Researcher: The target is a DUF2442 domain-containing protein. Its site spans helices, strands and loops, mixing charged and nonpolar side chains. The binder is an antibody Fv.

Target sequence: MRAKEIINNQKEPLIFYKYQPRVLSLECSKQEITACLDDGRKLSIPTTWFTRLRKATLKQLKNYRILPDAYHIHWPELDEDISLRVFTDGLESGCC

Starting design: VH: EVKLLESGPGLVQPSQTLSLTCTVSGFSLDYYSVSWVRQPPGKGLEWIAAILSNGKEYYNSALKSRLSINRDTSKSQVFLKMNSLQTEDTAIYFCTRKEDSSPFYYWGPGTMVTVSS VL: DIQMTQSPPSLSASLGDKVTITCQASQDIFIELAWYQQKPGKAPRQLIRYASRLFLGTPSRFSGSGSGRDFSFSISNVASEDIASYYCLQYDDGKTFGAGTKLEIK

Predicted structure:
Amino acid sequence: MRAKEIINNQKEPLIFYKYQPRVLSLECSKQEITACLDDGRKLSIPTTWFTRLRKATLKQLKNYRILPDAYHIHWPELDEDISLRVFTDGLESGCC
Amino acid sequence: EVKLLESGPGLVQPSQTLSLTCTVSGFSLDYYSVSWVRQPPGKGLEWIAAILSNGKEYYNSALKSRLSINRDTSKSQVFLKMNSLQTEDTAIYFCTRKEDSSPFYYWGPGTMVTVSS
Amino acid sequence: DIQMTQSPPSLSASLGDKVTITCQASQDIFIELAWYQQKPGKAPRQLIRYASRLFLGTPSRFSGSGSGRDFSFSISNVASEDIASYYCLQYDDGKTFGAGTKLEIK
């Protein structure tokens, strides 16, 4: 079974990887939170999606922790937590 | 992979103390709060207590005088004790964890506690 | 303590109906209100957060609205799988469930 990557013009074969993106850091503004992933992607969500993020000061938004699983982000001062799924799937992901 | 599993005595007599254990896996109690919620048969849901990731304890004010919650983070266990049981304390007891601003997102299957003489 | 008054205590609906459940908080909770569905013998499942925002996996026929003290939850095009009890939950200060609404299909 081939991995998720496409064979490119390189001479060596590509190894199958079970890739799960990891959150490296956040870029925070009063308007949006951007997750910076280890695969180079940046995914943004509006702060208005979460009441406690919307009400927070920029200093509070920057006071986050990325958990050891590199998937969950916690704001201990705000008592708020968000998973990477929110960034990839949004709030209204529908059925399926 | 997040799992919570309640365990308890099943049947207890009035005036005794209830002891419940919630065993968790797939996450660390150092990072997540755990709550207890109960539901008497045929009736509604009632939040009972929570222990936060920093160890702070919160209790339903109506039950507070009879409750204690604690944990052993190294064993991935949360404990609930309720003194002076009465028949009205008969319920299914659930432990729960928050996710994505949902205060009760992951639930155990619940454990039935019957208080009867 | 914040009290939640949920009504009605039960509803009977035909398939395809629209039903509405309300919750009133004893004080202003802004939008810190959730809606849960519980099928018989199962643990509850969250449907809505922040009064109106659908949670992961919630069908679009479910909706919520309101702020402050008065909140509504609706199911459009009621289906047989919607047979359940529904609870509001305030989580602004402490955690308080409404008394619940049992939905039956006639």

Modeller: Structures and outcomes alike come from prediction, with no binding measured. Binder residues are marked HC or LC for the heavy or light chain, and unmarked residues are the target's. Numbering is sequential along each chain.

Researcher: What does the first trial, HC Tyr32→Gly + LC Tyr50→Phe, do?

Modeller: It ranks about the same, so the start remains the incumbent. In CDR-H1, glycine gives up packing on Leu67 and His74 and a hydrogen bond to His72. In CDR-L2, packing on Phe50 and Thr51 gives way to glancing contacts. New bonds, HC Ser53 to His74 and HC Arg97 to Asp81, may compensate.

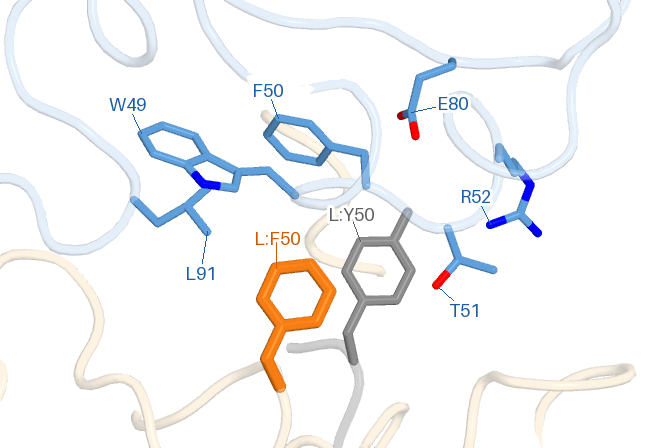
LC Tyr50→Phe, old side chain gray and new orange, with target Trp49, Phe50, Thr51 and Leu91 in blue. Only one of the repeated predictions is pictured each time, with dashes for its possible hydrogen bonds; the discussion ignores those that don't recur across predictions.

Researcher: And HC Ser101→Asp, in CDR-H3?

Modeller: Predicted binding hardly changes. Aspartate still lies against Phe50 and adds Leu91, perhaps offsetting the loss of serine's hydrogen bonds to Glu80 and the Asp81 backbone.

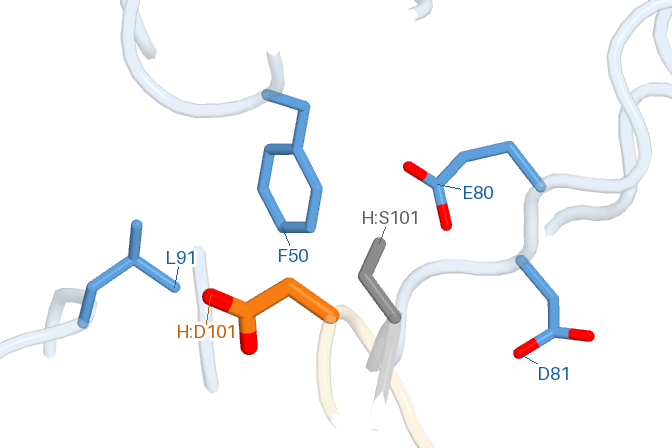
HC Ser101→Asp beside target Phe50, Glu80, Asp81 and Leu91.

Researcher: What about the framework substitution LC Arg49→Ser?

Modeller: The ranking holds steady. This position lets go of Leu91, and CDR-H3 loses backbone hydrogen bonds to Asp81, while LC Arg53 gains a bond to the Trp49 backbone. The framework arginine seems dispensable here.

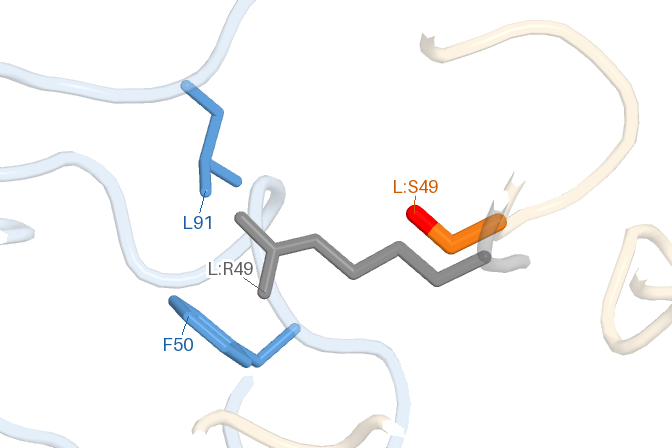
LC Arg49→Ser with target Phe50 and Leu91.

Researcher: How does LC Tyr50→Met fare?

Modeller: It is a comparable predicted binder. The flexible, nonpolar methionine rests on Trp49 and Phe50, where tyrosine covers Phe50 and Thr51.

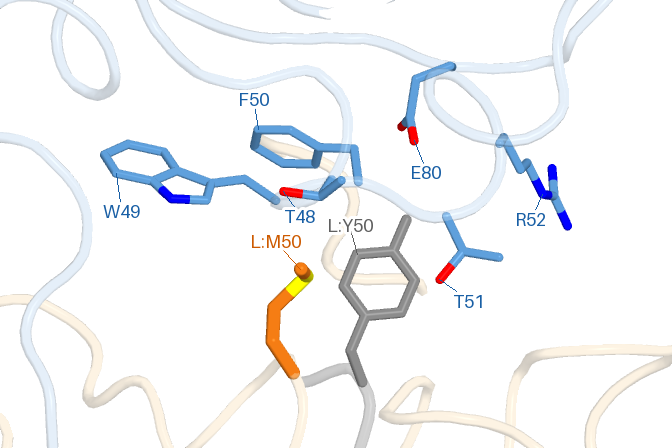
LC Tyr50→Met near target Trp49, Phe50 and Thr51.

Researcher: And LC Tyr50→Phe alone?

Modeller: It also ranks level. Without the hydroxyl, the ring likewise trades Thr51 for Trp49, suggesting that several large nonpolar side chains suit this spot.

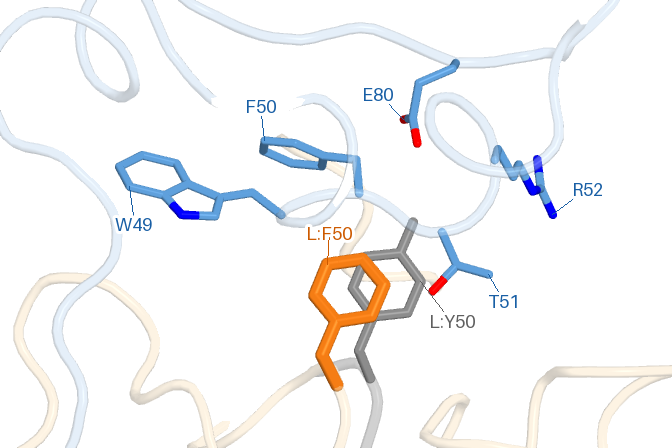
LC Tyr50→Phe near target Trp49, Phe50 and Thr51.

Researcher: What comes of HC Tyr31→Asp, in CDR-H1?

Modeller: Expected affinity stays much the same. Aspartate keeps the Leu67 contact and loses Pro68, but forms a salt bridge with Arg65 and a hydrogen bond from its backbone to His74. Polar gains apparently balance the lost packing.

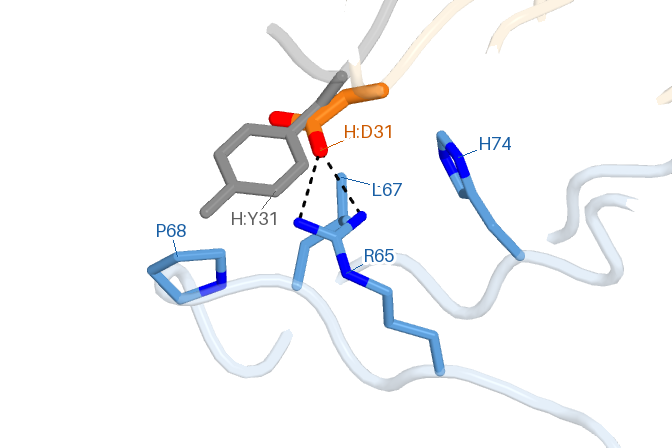
HC Tyr31→Asp among target Arg65, Leu67, Pro68 and His74.

Researcher: And LC Arg53→Ile, in CDR-L2?

Modeller: It ranks neither better nor worse. Packing shifts from Trp49 and Leu91 to Leu91 and Glu92. Elsewhere, Asp81 loses its bonds with HC Lys98 and HC Asp100, but also escapes the latter's like charge, possibly an even trade.

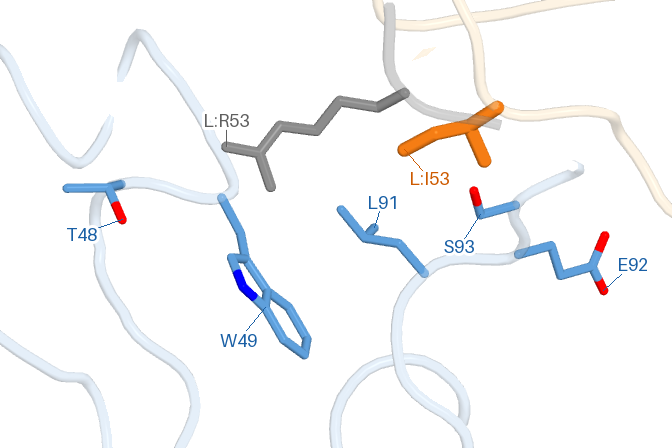
LC Arg53→Ile with target Trp49, Leu91 and Glu92.

Researcher: What does LC Ile31→Ala do in CDR-L1?

Modeller: The modelled interface is essentially unchanged. Either side chain only grazes Thr51, so shortening it probably removes little.

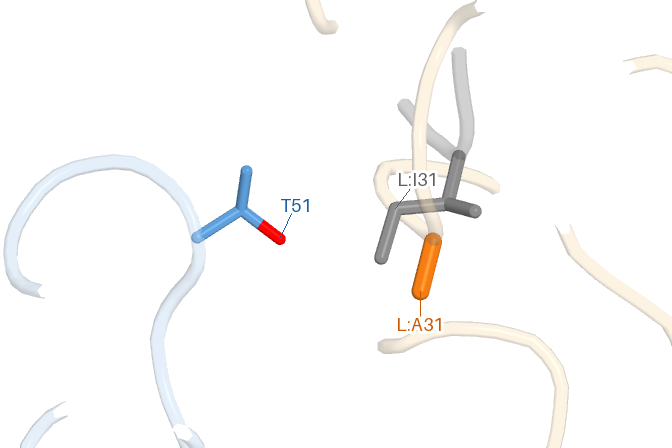
LC Ile31→Ala beside target Thr51.

Researcher: How about HC Glu99→Tyr, in CDR-H3?

Modeller: It roughly ties with the incumbent, which is still the start. Tyrosine merely brushes Asp81 and Arg85, the hydrogen bond to His72 goes, and LC Arg49 leaves Leu91. Removing a negative charge near Asp81 may repay those losses.

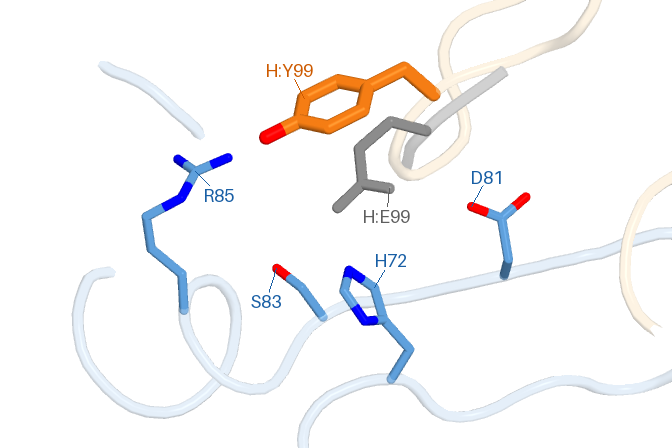
HC Glu99→Tyr with target His72, Asp81 and Arg85.

Researcher: What happens with HC Leu52→Trp + HC Ser101→Gly?

Modeller: The modelled interface improves greatly, and this design becomes the incumbent. In CDR-H2, leucine has no lasting contact, whereas tryptophan, with its broad ring and NH donor, packs against Asp79 and hydrogen-bonds to it. Glycine only skims serine's partners Phe50, Glu80 and Asp81.

HC Tyr31 and HC Ser53 gain contacts with His74, and HC Tyr32 with Asp81, while CDR-H3 loses bonds to His72 and Asp81. Tryptophan may supply an anchor while glycine lets the loop settle, but neither substitution is tested alone.

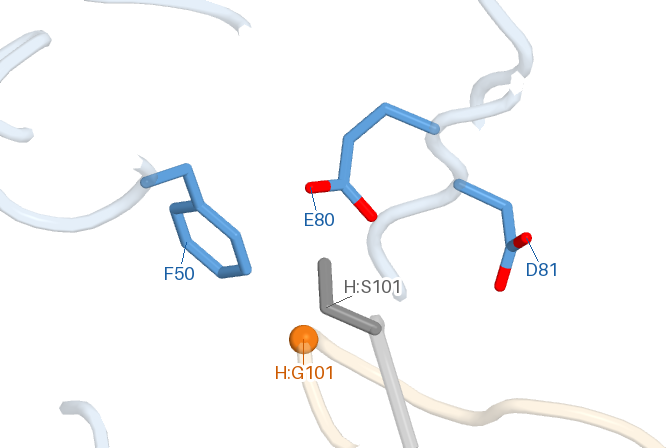
HC Ser101→Gly beside target Phe50, Glu80 and Asp81.

Researcher: And HC Asn54→Thr, in CDR-H2?

Modeller: This is expected to enhance affinity, and it is carried forward. Asparagine scarcely reaches Pro76, while threonine packs against it, plausibly because its methyl group suits the nonpolar proline ring. LC Arg53 also picks up packing on Leu91.

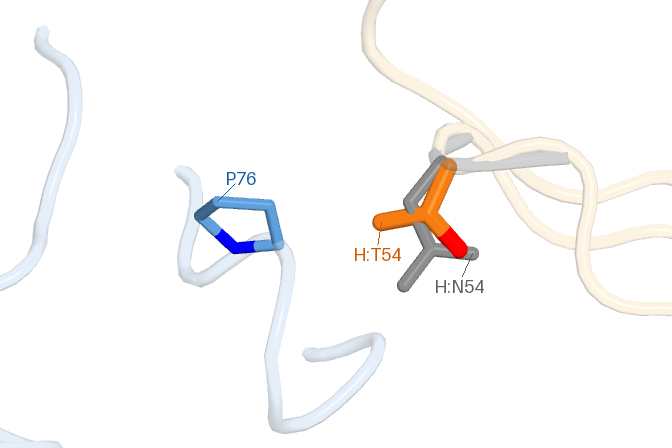
HC Asn54→Thr beside target Pro76.

Researcher: What about HC Tyr31→Asn + HC Gly101→Ile?

Modeller: That is a far poorer predicted binder, so the incumbent stays. Asparagine hydrogen-bonds to Arg65 and keeps the Leu67 contact and the backbone bond to His74, but lacks tyrosine's packing on Arg65, Pro68 and His74. Isoleucine presses on Phe50, HC Lys98 switches its salt bridge from Glu80 to Asp79, and the light chain loses packing on Arg54 and Leu91. Either the missing ring or added bulk in CDR-H3 could be responsible, or both.

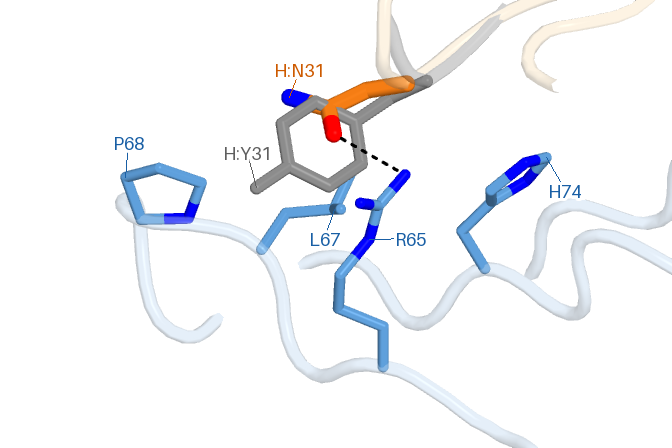
HC Tyr31→Asn among target Arg65, Leu67, Pro68 and His74.

Researcher: How does HC Lys98→Glu, in CDR-H3, fare?

Modeller: The modelled interface deteriorates sharply, and lysine is retained. Lysine bonds to the Asp79 backbone and pairs with Glu80, despite lying near Arg52. Glutamate pairs with Arg52 but sits close to Asp79, Glu80 and Asp81, whose repulsion probably outweighs that gain.

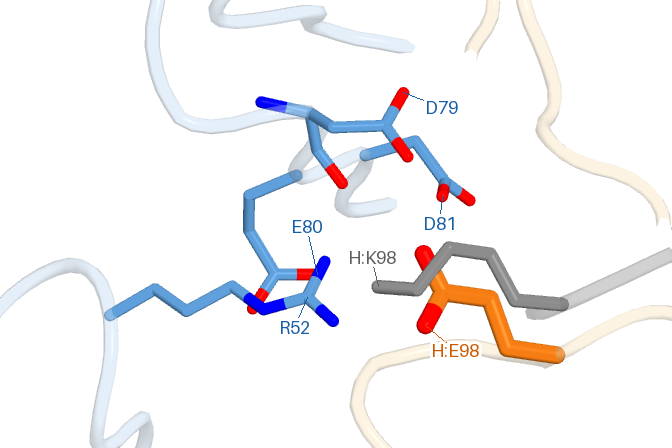
HC Lys98→Glu with target Arg52, Asp79, Glu80 and Asp81.

Researcher: And LC Glu32→Asp, in CDR-L1?

Modeller: It is expected to be a stronger binder and becomes the incumbent. Both acids hydrogen-bond to Thr51 and pack against it, so their own contacts do not explain the gain. The shorter side chain may let its neighbours approach: LC Ile31 and LC Tyr50 now meet Thr51, the latter leaving Trp49.

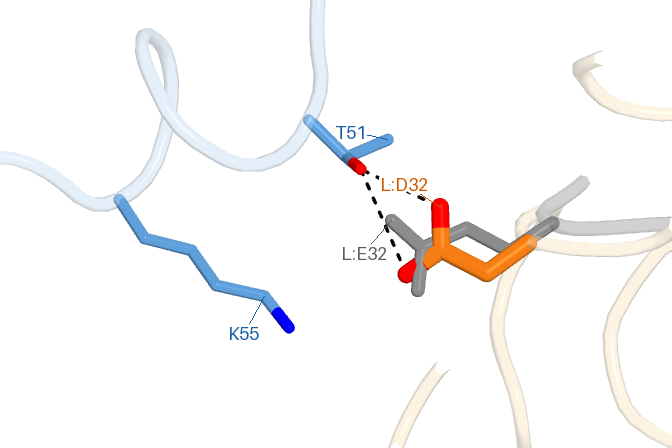
LC Glu32→Asp with target Thr51 and Lys55.

Researcher: What does HC Asp30→Thr do in CDR-H1?

Modeller: It ranks about level and is not kept. Both residues hydrogen-bond to Arg65 through their backbone, which may be why the side chain matters little.

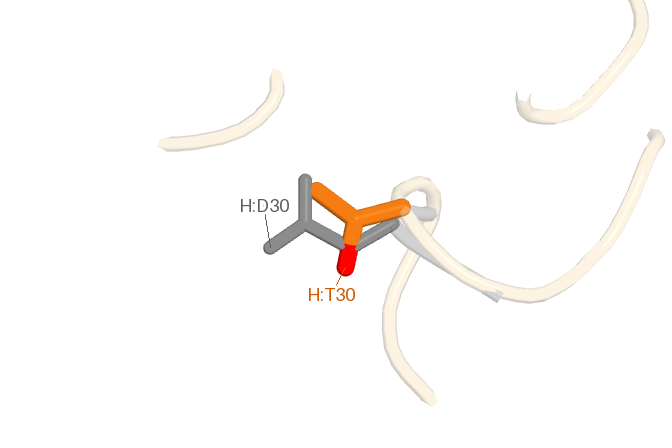
HC Asp30→Thr, with no target residue close enough to draw.

Researcher: Which design is best overall?

Modeller: The one carrying HC Leu52→Trp + HC Asn54→Thr + HC Ser101→Gly + LC Glu32→Asp. It ranks far better than the start, and its interface is predicted with confidence.

Final design: VH: EVKLLESGPGLVQPSQTLSLTCTVSGFSLDYYSVSWVRQPPGKGLEWIAAIWSTGKEYYNSALKSRLSINRDTSKSQVFLKMNSLQTEDTAIYFCTRKEDGSPFYYWGPGTMVTVSS VL: DIQMTQSPPSLSASLGDKVTITCQASQDIFIDLAWYQQKPGKAPRQLIRYASRLFLGTPSRFSGSGSGRDFSFSISNVASEDIASYYCLQYDDGKTFGAGTKLEIK

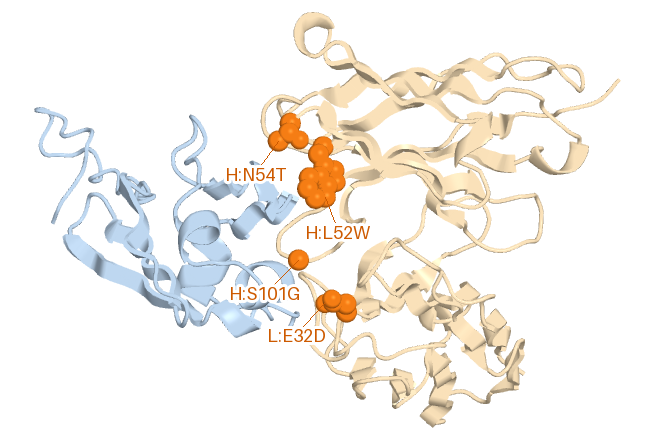
The final complex, target pale blue and binder pale orange, with side chains that differ from the start as orange spheres.

Researcher: So what does this target want from a binder?

Modeller: The predictions favor a positive side chain, HC Lys98, facing the acidic strand from Asp79 to Asp81. They favor bulky HC Trp52 on Leu78 and Asp79 together with tiny HC Gly101, plus HC Thr54 against Pro76 and the shorter acid, LC Asp32, at Thr51.

Aromatic packing comes from HC Tyr31 and HC Tyr32 around Leu67, and from LC Phe30 and LC Tyr50 around Thr51, though the starting design tolerates replacing those tyrosines. HC Asp100 bonds to Ser83 and Arg85, but no trial varies it. The changes to avoid are a negative charge in place of HC Lys98, and trading HC Tyr31 for asparagine while enlarging HC Gly101 to isoleucine.